# Designing a minibinder for RNA polymerase subunit G

The target is DNA-directed RNA polymerase subunit G from Thermoprotei.

Target sequence: MMKRFNCTVKNVEKHVLPRLFKVTCEVSGGGSLIFEFHEDLELSYSINESLTVTLADEKIQPGSNVDYCGKAFLYKVIDQEKEKIYLFSMGGYIFRFSLPSNIDELKVAESYYICVSKQQ

Starting minibinder: GRLVKVRPPFDPYRKYFRYYLENGGSIEPVIAAAREEGESALERLFRSDYLEDFLARFRYPDDDVYVRR

Backbone model:
Amino acid sequence: MMKRFNCTVKNVEKHVLPRLFKVTCEVSGGGSLIFEFHEDLELSYSINESLTVTLADEKIQPGSNVDYCGKAFLYKVIDQEKEKIYLFSMGGYIFRFSLPSNIDELKVAESYYICVSKQQ
Amino acid sequence: GRLVKVRPPFDPYRKYFRYYLENGGSIEPVIAAAREEGESALERLFRSDYLEDFLARFRYPDDDVYVRR
């Protein structure tokens, strides 16, 4: 299984925890993604920037434009009326996917791989 | 640029997860510890819907992340 999400950065804001930031993205075709990074990672995201986020059940080979990857543990799935929310911990960084449709291959308490890449 | 491994910088907060476990999964002693240590942002976090996210940061083995440098 490999899923690619085309995302647009809508907000970048400071987290309650010091030096940690949240990036809020709109997913093309519906849904949203909120993910975290720490300033020690030396990453930079700007509003309106286009990202590709890849979610897979096998290790992702980094391409030349991949800039933020890790092994991610799916710890919670929340069913809501119009969306399904998938919560991952990637090395302690939280990734929250809110999607209009199900990803049937995902199982709680299993590990996956996430990569965030800047488009062009 | 190349991808490099980076250790996530959450170790300073791991003691609160340890306190949570040592107190049988009760958050109230952890809130009290945060208050005594002057960690008002953590105290607020532990009282909020973000508590589960905080616990998830530590409940599973630390894996390094990779970033482009």

Every structure and every effect on binding here comes from a computer prediction, not a measurement.

## Helix 4 and strand 2

Q: What does A56S/Y66D do to the starting design?

A: Predicted affinity is far lower, and the binder cannot be placed reliably. Binder A56, in helix 4, had rested against target Y75 and hydrogen-bonded through its backbone to target S89. Binder Y66, in strand 2, had paired backbones with target C69. Aspartate forms strands poorly, but either swap could be responsible.

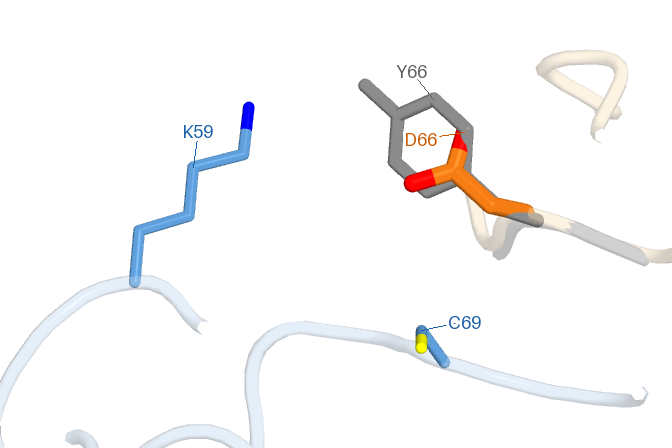
Y66D near target K59 and C69, with the old side chain gray, the new one orange and target residues blue. The close-ups each come from a single predicted structure, whose polar contacts are dashed; a bond that most other predictions lack is treated as absent in the text.

Q: How does R57E/Y60F fare?

A: It comes out far behind in the prediction, with no dependable binding mode. Binder R57, in helix 4, had formed a salt bridge with target E36 and hydrogen bonds to target H15 and G92. Glutamate would face E36 with a like charge, probably a greater disruption than removing the hydroxyl from binder loop residue Y60.

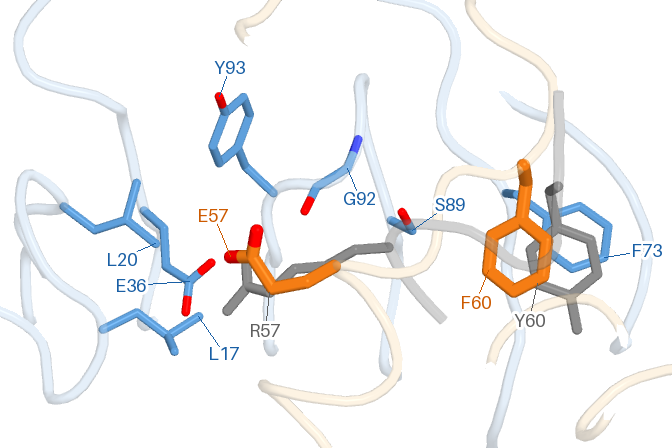
R57E and Y60F with target residues including E36, F73 and G92.

Q: What about E52R/R57Q, both in helix 4?

A: This is expected to be a much weaker binder, and its placement is uncertain. Binder E52 had paired with target K76, which arginine should repel, while glutamine lacks the charge to pair with target E36.

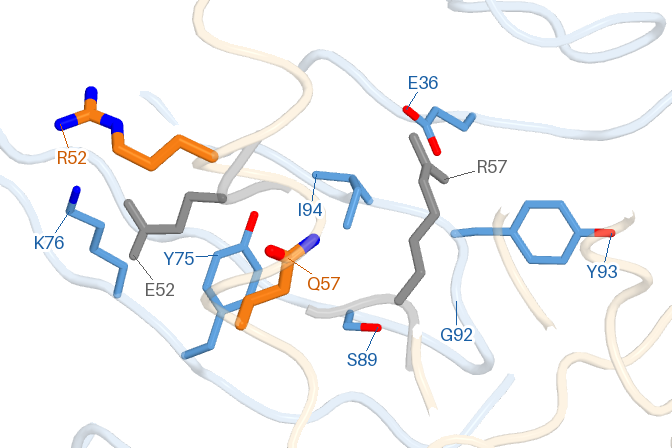
E52R and R57Q laid onto the earlier pose, near target E36, Y75 and K76.

Q: What follows from A56L/V65D?

A: The pair is expected to hurt badly, and no convincing complex emerges. Leucine may crowd target Y75, while aspartate puts a charge where binder V65, in strand 2, had nestled against the hydrophobic target residues M90 and Y93.

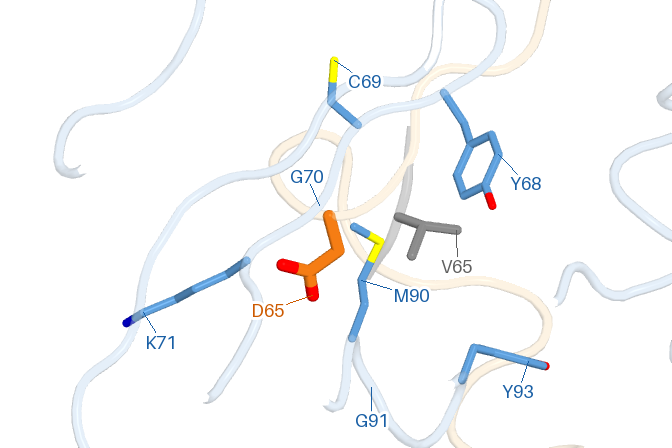
V65D with target residues including M90 and Y93.

## The loops and helices 3 and 4

Q: How do the loop swaps S48E/D64E compare?

A: They come out ahead in the prediction, and this design becomes the incumbent. Neither binder position had a steady target contact, and E48 still has none. E64 now lies against target K71 and hydrogen-bonds with it backbone to backbone, while binder D62 gains a salt bridge to the same lysine. A better-seated loop may outweigh small packing losses elsewhere.

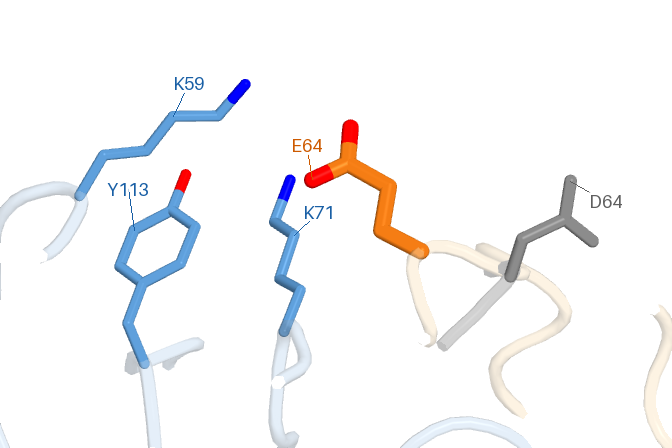
D64E beside target K59, K71 and Y113.

Q: What happens with A56V/R57F in the new incumbent?

A: Predicted affinity falls sharply, and the binder finds no clear position. Phenylalanine could preserve arginine's nonpolar contact with target L17 and I94, but not its salt bridge or hydrogen bonding. Branched valine also suits a helix less well than alanine.

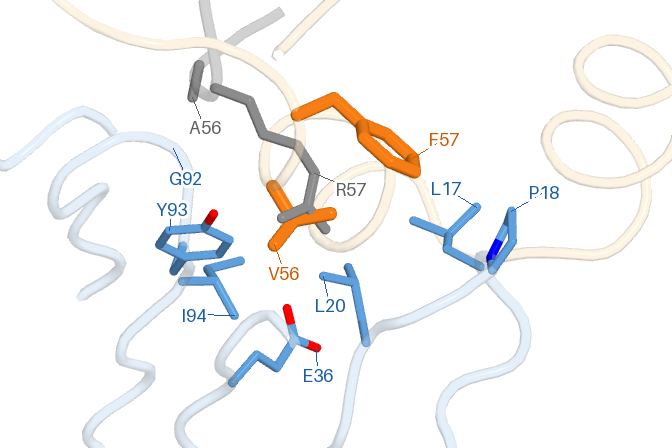
A56V and R57F with target residues including L17, E36 and I94.

Q: Where does F10A/E52I land?

A: It is expected to be a weaker binder. Binder loop residue F10 had covered target L20, G92 and Y93, which alanine cannot reach. I52 still meets target Y75 but gives up the salt bridge to target K76. New contacts from binder F17 and Y20 apparently do not compensate.

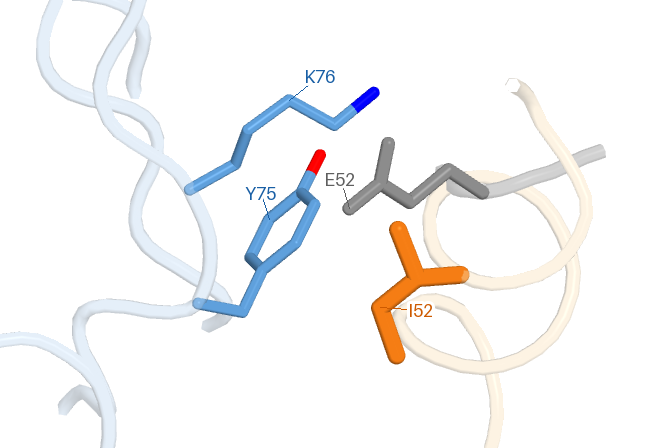
E52I beside target Y75 and K76.

Q: What is the effect of L42I/E52D?

A: Predicted affinity is higher, so both swaps are kept. The shorter D52 leaves target Y75 but retains the salt bridge to target K76. In helix 3, I42 only grazes target L17, as leucine did. Binder F10 and Y13 gain contact with target L17, and binder R44 with target V16, so the benefit may be indirect.

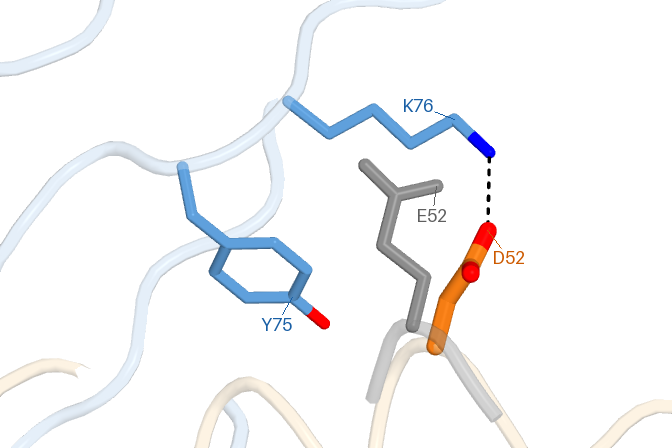
E52D beside target Y75 and K76.

## Positions 56 and 57 and the outer segments

Q: How does A56S/R69V do?

A: It lands far behind in the prediction, without a trustworthy complex. Serine puts a polar group where alanine met target Y75. The binder's terminal R69 had hydrogen-bonded to the backbone of target D40, which valine's side chain cannot do.

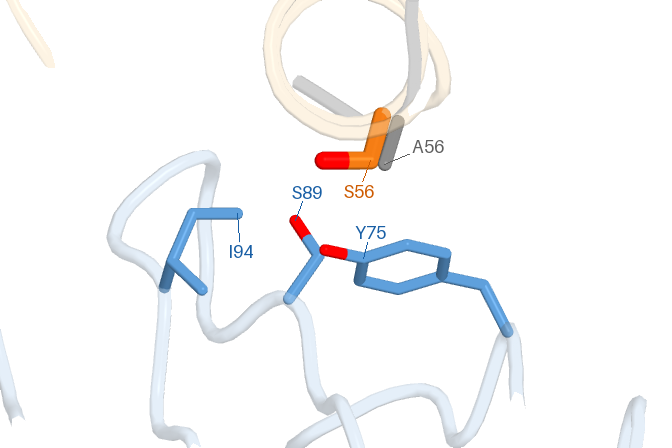
A56S near target Y75, S89 and I94.

Q: And R57L/Y66F?

A: This is expected to be a far weaker binder, with its position unresolved. Phenylalanine should still allow backbone pairing with target C69, so suspicion falls on leucine, which cannot make arginine's polar bonds to target H15, E36 and G92.

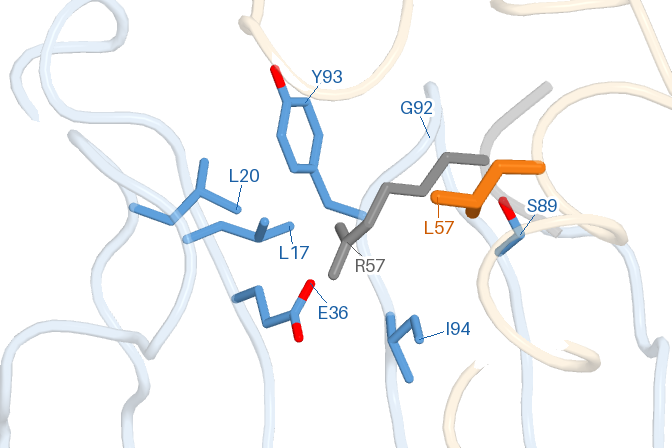
R57L with target residues including E36, G92 and I94.

Q: What comes of P8R/A56G?

A: Predicted affinity is much lower. Binder loop position 8 only brushes target G91 either way. G56 keeps the backbone bond to target S89 but loses contact with target Y75, and binder D53 loses its hydrogen bond to that tyrosine. Alanine's methyl group may help seat helix 4.

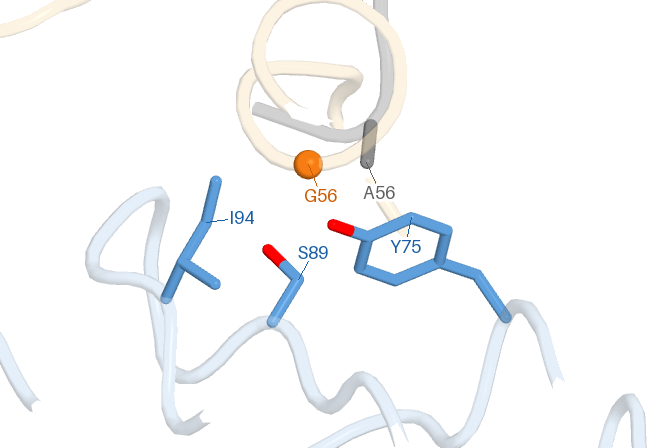
A56G near target Y75, S89 and I94.

Q: What do the loop swaps P8S/R59Q bring?

A: They are expected to help, and both join the incumbent. S8 skims target G91 as proline did, and position 59 has no lasting target contact before or after. Binder V67 gains contact with target Y68, but the contacts offer little explanation.

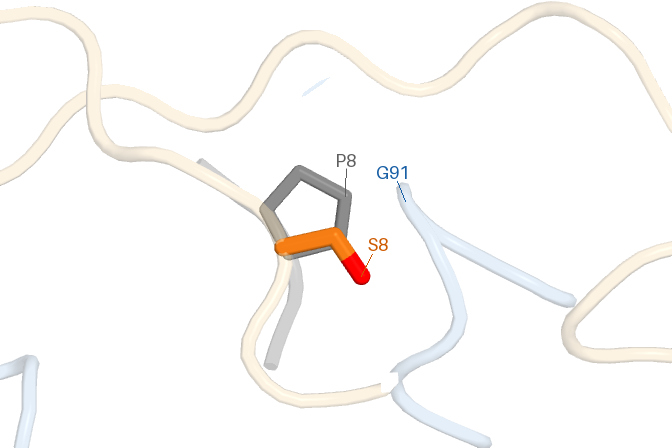
P8S next to target G91.

## Around the two ends of helix 4

Q: How does D49E/Y60F, in the loops flanking helix 4, turn out?

A: It comes out behind in the prediction. Neither acid at position 49 engages the target steadily. Binder Y60 had lain against target F73 and Y75, whereas phenylalanine keeps only F73. Binder D62 also loses its packing against target K71.

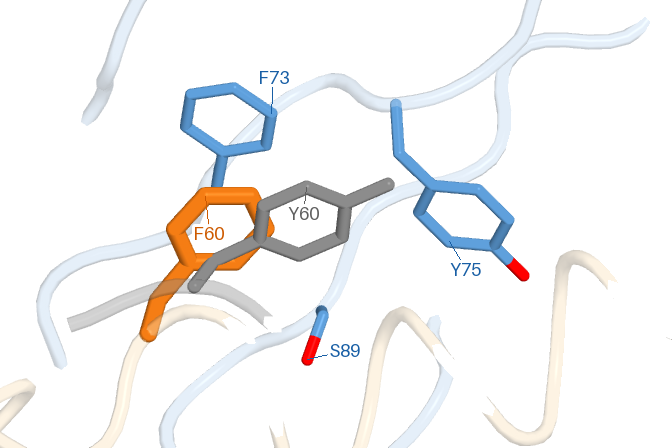
Y60F near target F73, Y75 and S89.

Q: What about E36A/Y50S, in binder helices 2 and 4?

A: These swaps are expected to hurt greatly. Binder position 36 stays clear of the target, but serine loses the contact Y50 made with target V16. Binder A41 also leaves target V16 and L17, suggesting that the ring supports this hydrophobic patch.

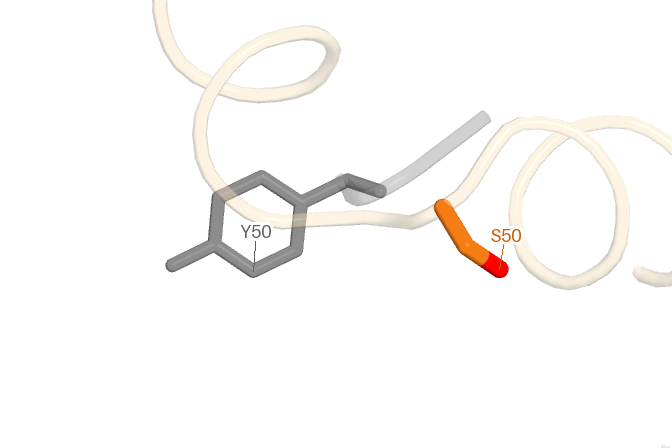
Y50S, with the old binder laid onto the new pose and no target residue close enough to draw.

Q: How does L21F/Y60F compare?

A: Predicted affinity is about the same, and the incumbent stays. Position 21, in helix 1, makes no steady target contact with either side chain. F60 again keeps target F73 and loses Y75. The hydroxyl thus seems dispensable, unless L21F masks a cost.

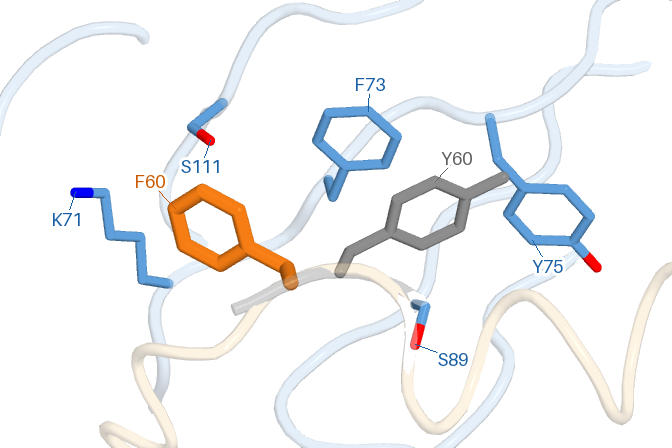
Y60F with target residues including K71, F73 and Y75.

Q: What does D49E/F58L do?

A: It is expected to be a weaker binder. E49 just reaches target H15, and position 58 in helix 4 remains off the interface. Binder A41 and Y50 lose target V16, and binder D53 loses target I94. Both rounds with D49E fall behind, which casts doubt on that swap without isolating it.

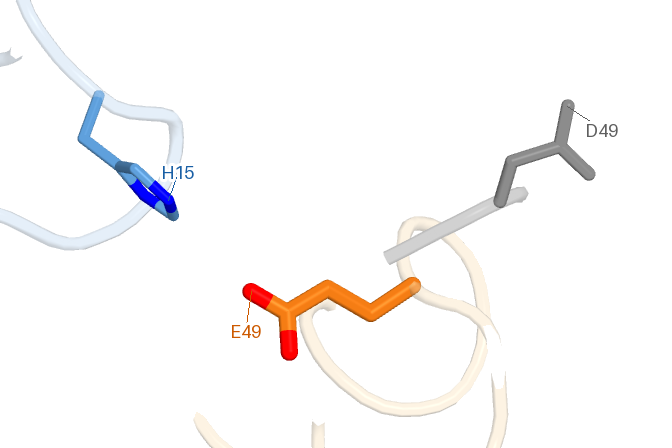
D49E near target H15.

## Position 57 with helix 3 and the loop before strand 2

Q: What is the result of I42V/R57A?

A: It trails far behind in the prediction. V42 loses a faint contact with target L17. A57 still touches target G92, but arginine's salt bridge, hydrogen bonds and contact with target I94 all vanish, which is probably the larger cost.

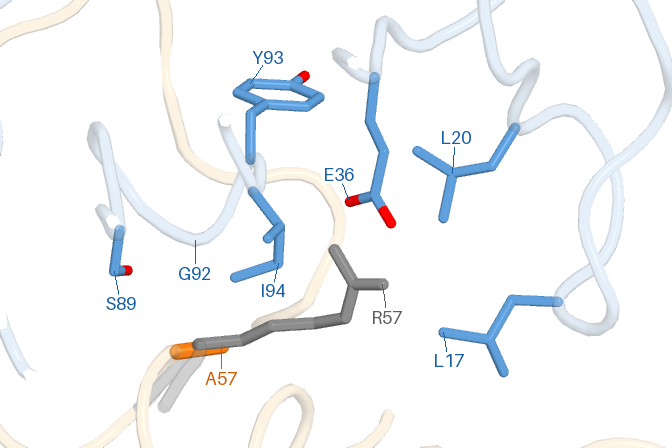
R57A with target residues including E36, G92 and I94.

Q: How does R57W/E64Y fare?

A: Predicted affinity is far lower, and the complex is poorly defined. Tryptophan offers bulk but no positive charge for target E36. Binder E64 had only light contact with target C69, G70 and K71 in the incumbent, and tyrosine's effect there cannot be separated out.

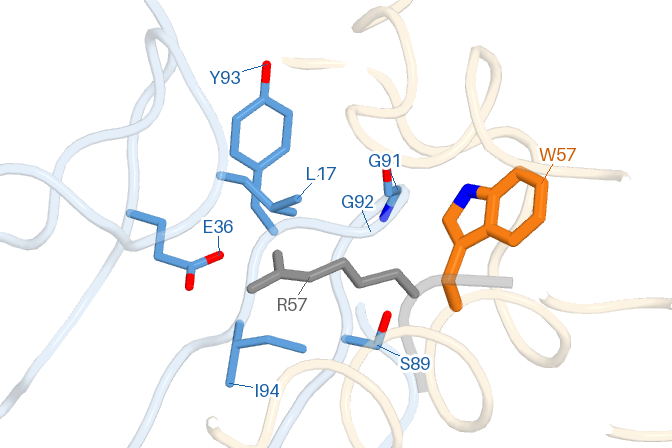
R57W laid onto the earlier pose, with target residues including E36, G92 and I94.

## What the target wants

The best design carries P8S/L42I/S48E/E52D/R59Q/D64E. It is expected to be a much stronger binder than the start, and its interface is confidently predicted.

Final sequence: GRLVKVRSPFDPYRKYFRYYLENGGSIEPVIAAAREEGESAIERLFREDYLDDFLARFQYPDDEVYVRR

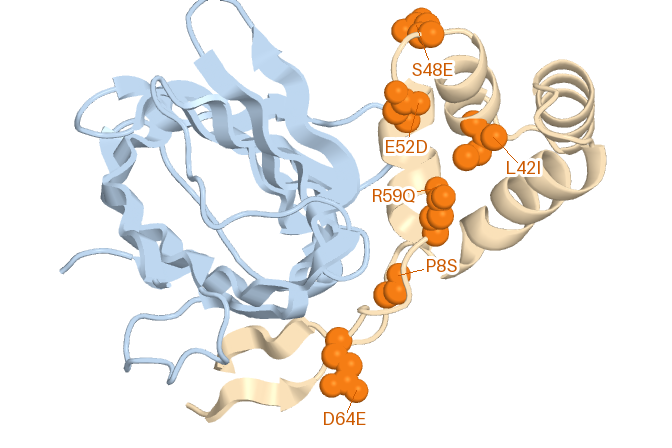
The final complex, with the target pale blue, the binder pale orange and side chains that differ from the start as orange spheres.

The predictions favor keeping the core of binder helix 4: arginine at 57 for target E36, H15 and G92, and alanine at 56 against target Y75. Every design replacing either falls far behind, though always alongside another swap. They also favor an acid at binder 52 for target K76, with binder D53 hydrogen-bonding to target Y75.

Around that core, the modelled interface uses aromatic binder residues: F10 on target L20 and Y93, Y50 on target V16, and tyrosine or phenylalanine at 60 on target F73. Binder D62 pairs with target K71. Strand 2 bonds to the target's backbone, with binder V65 and V67 covering hydrophobic side chains.

The predicted gains come from peripheral or conservative swaps. The predictions argue against removing either helix 4 salt bridge, resizing A56, trimming F10 or Y50, putting aspartate into strand 2 and, more tentatively, lengthening D49.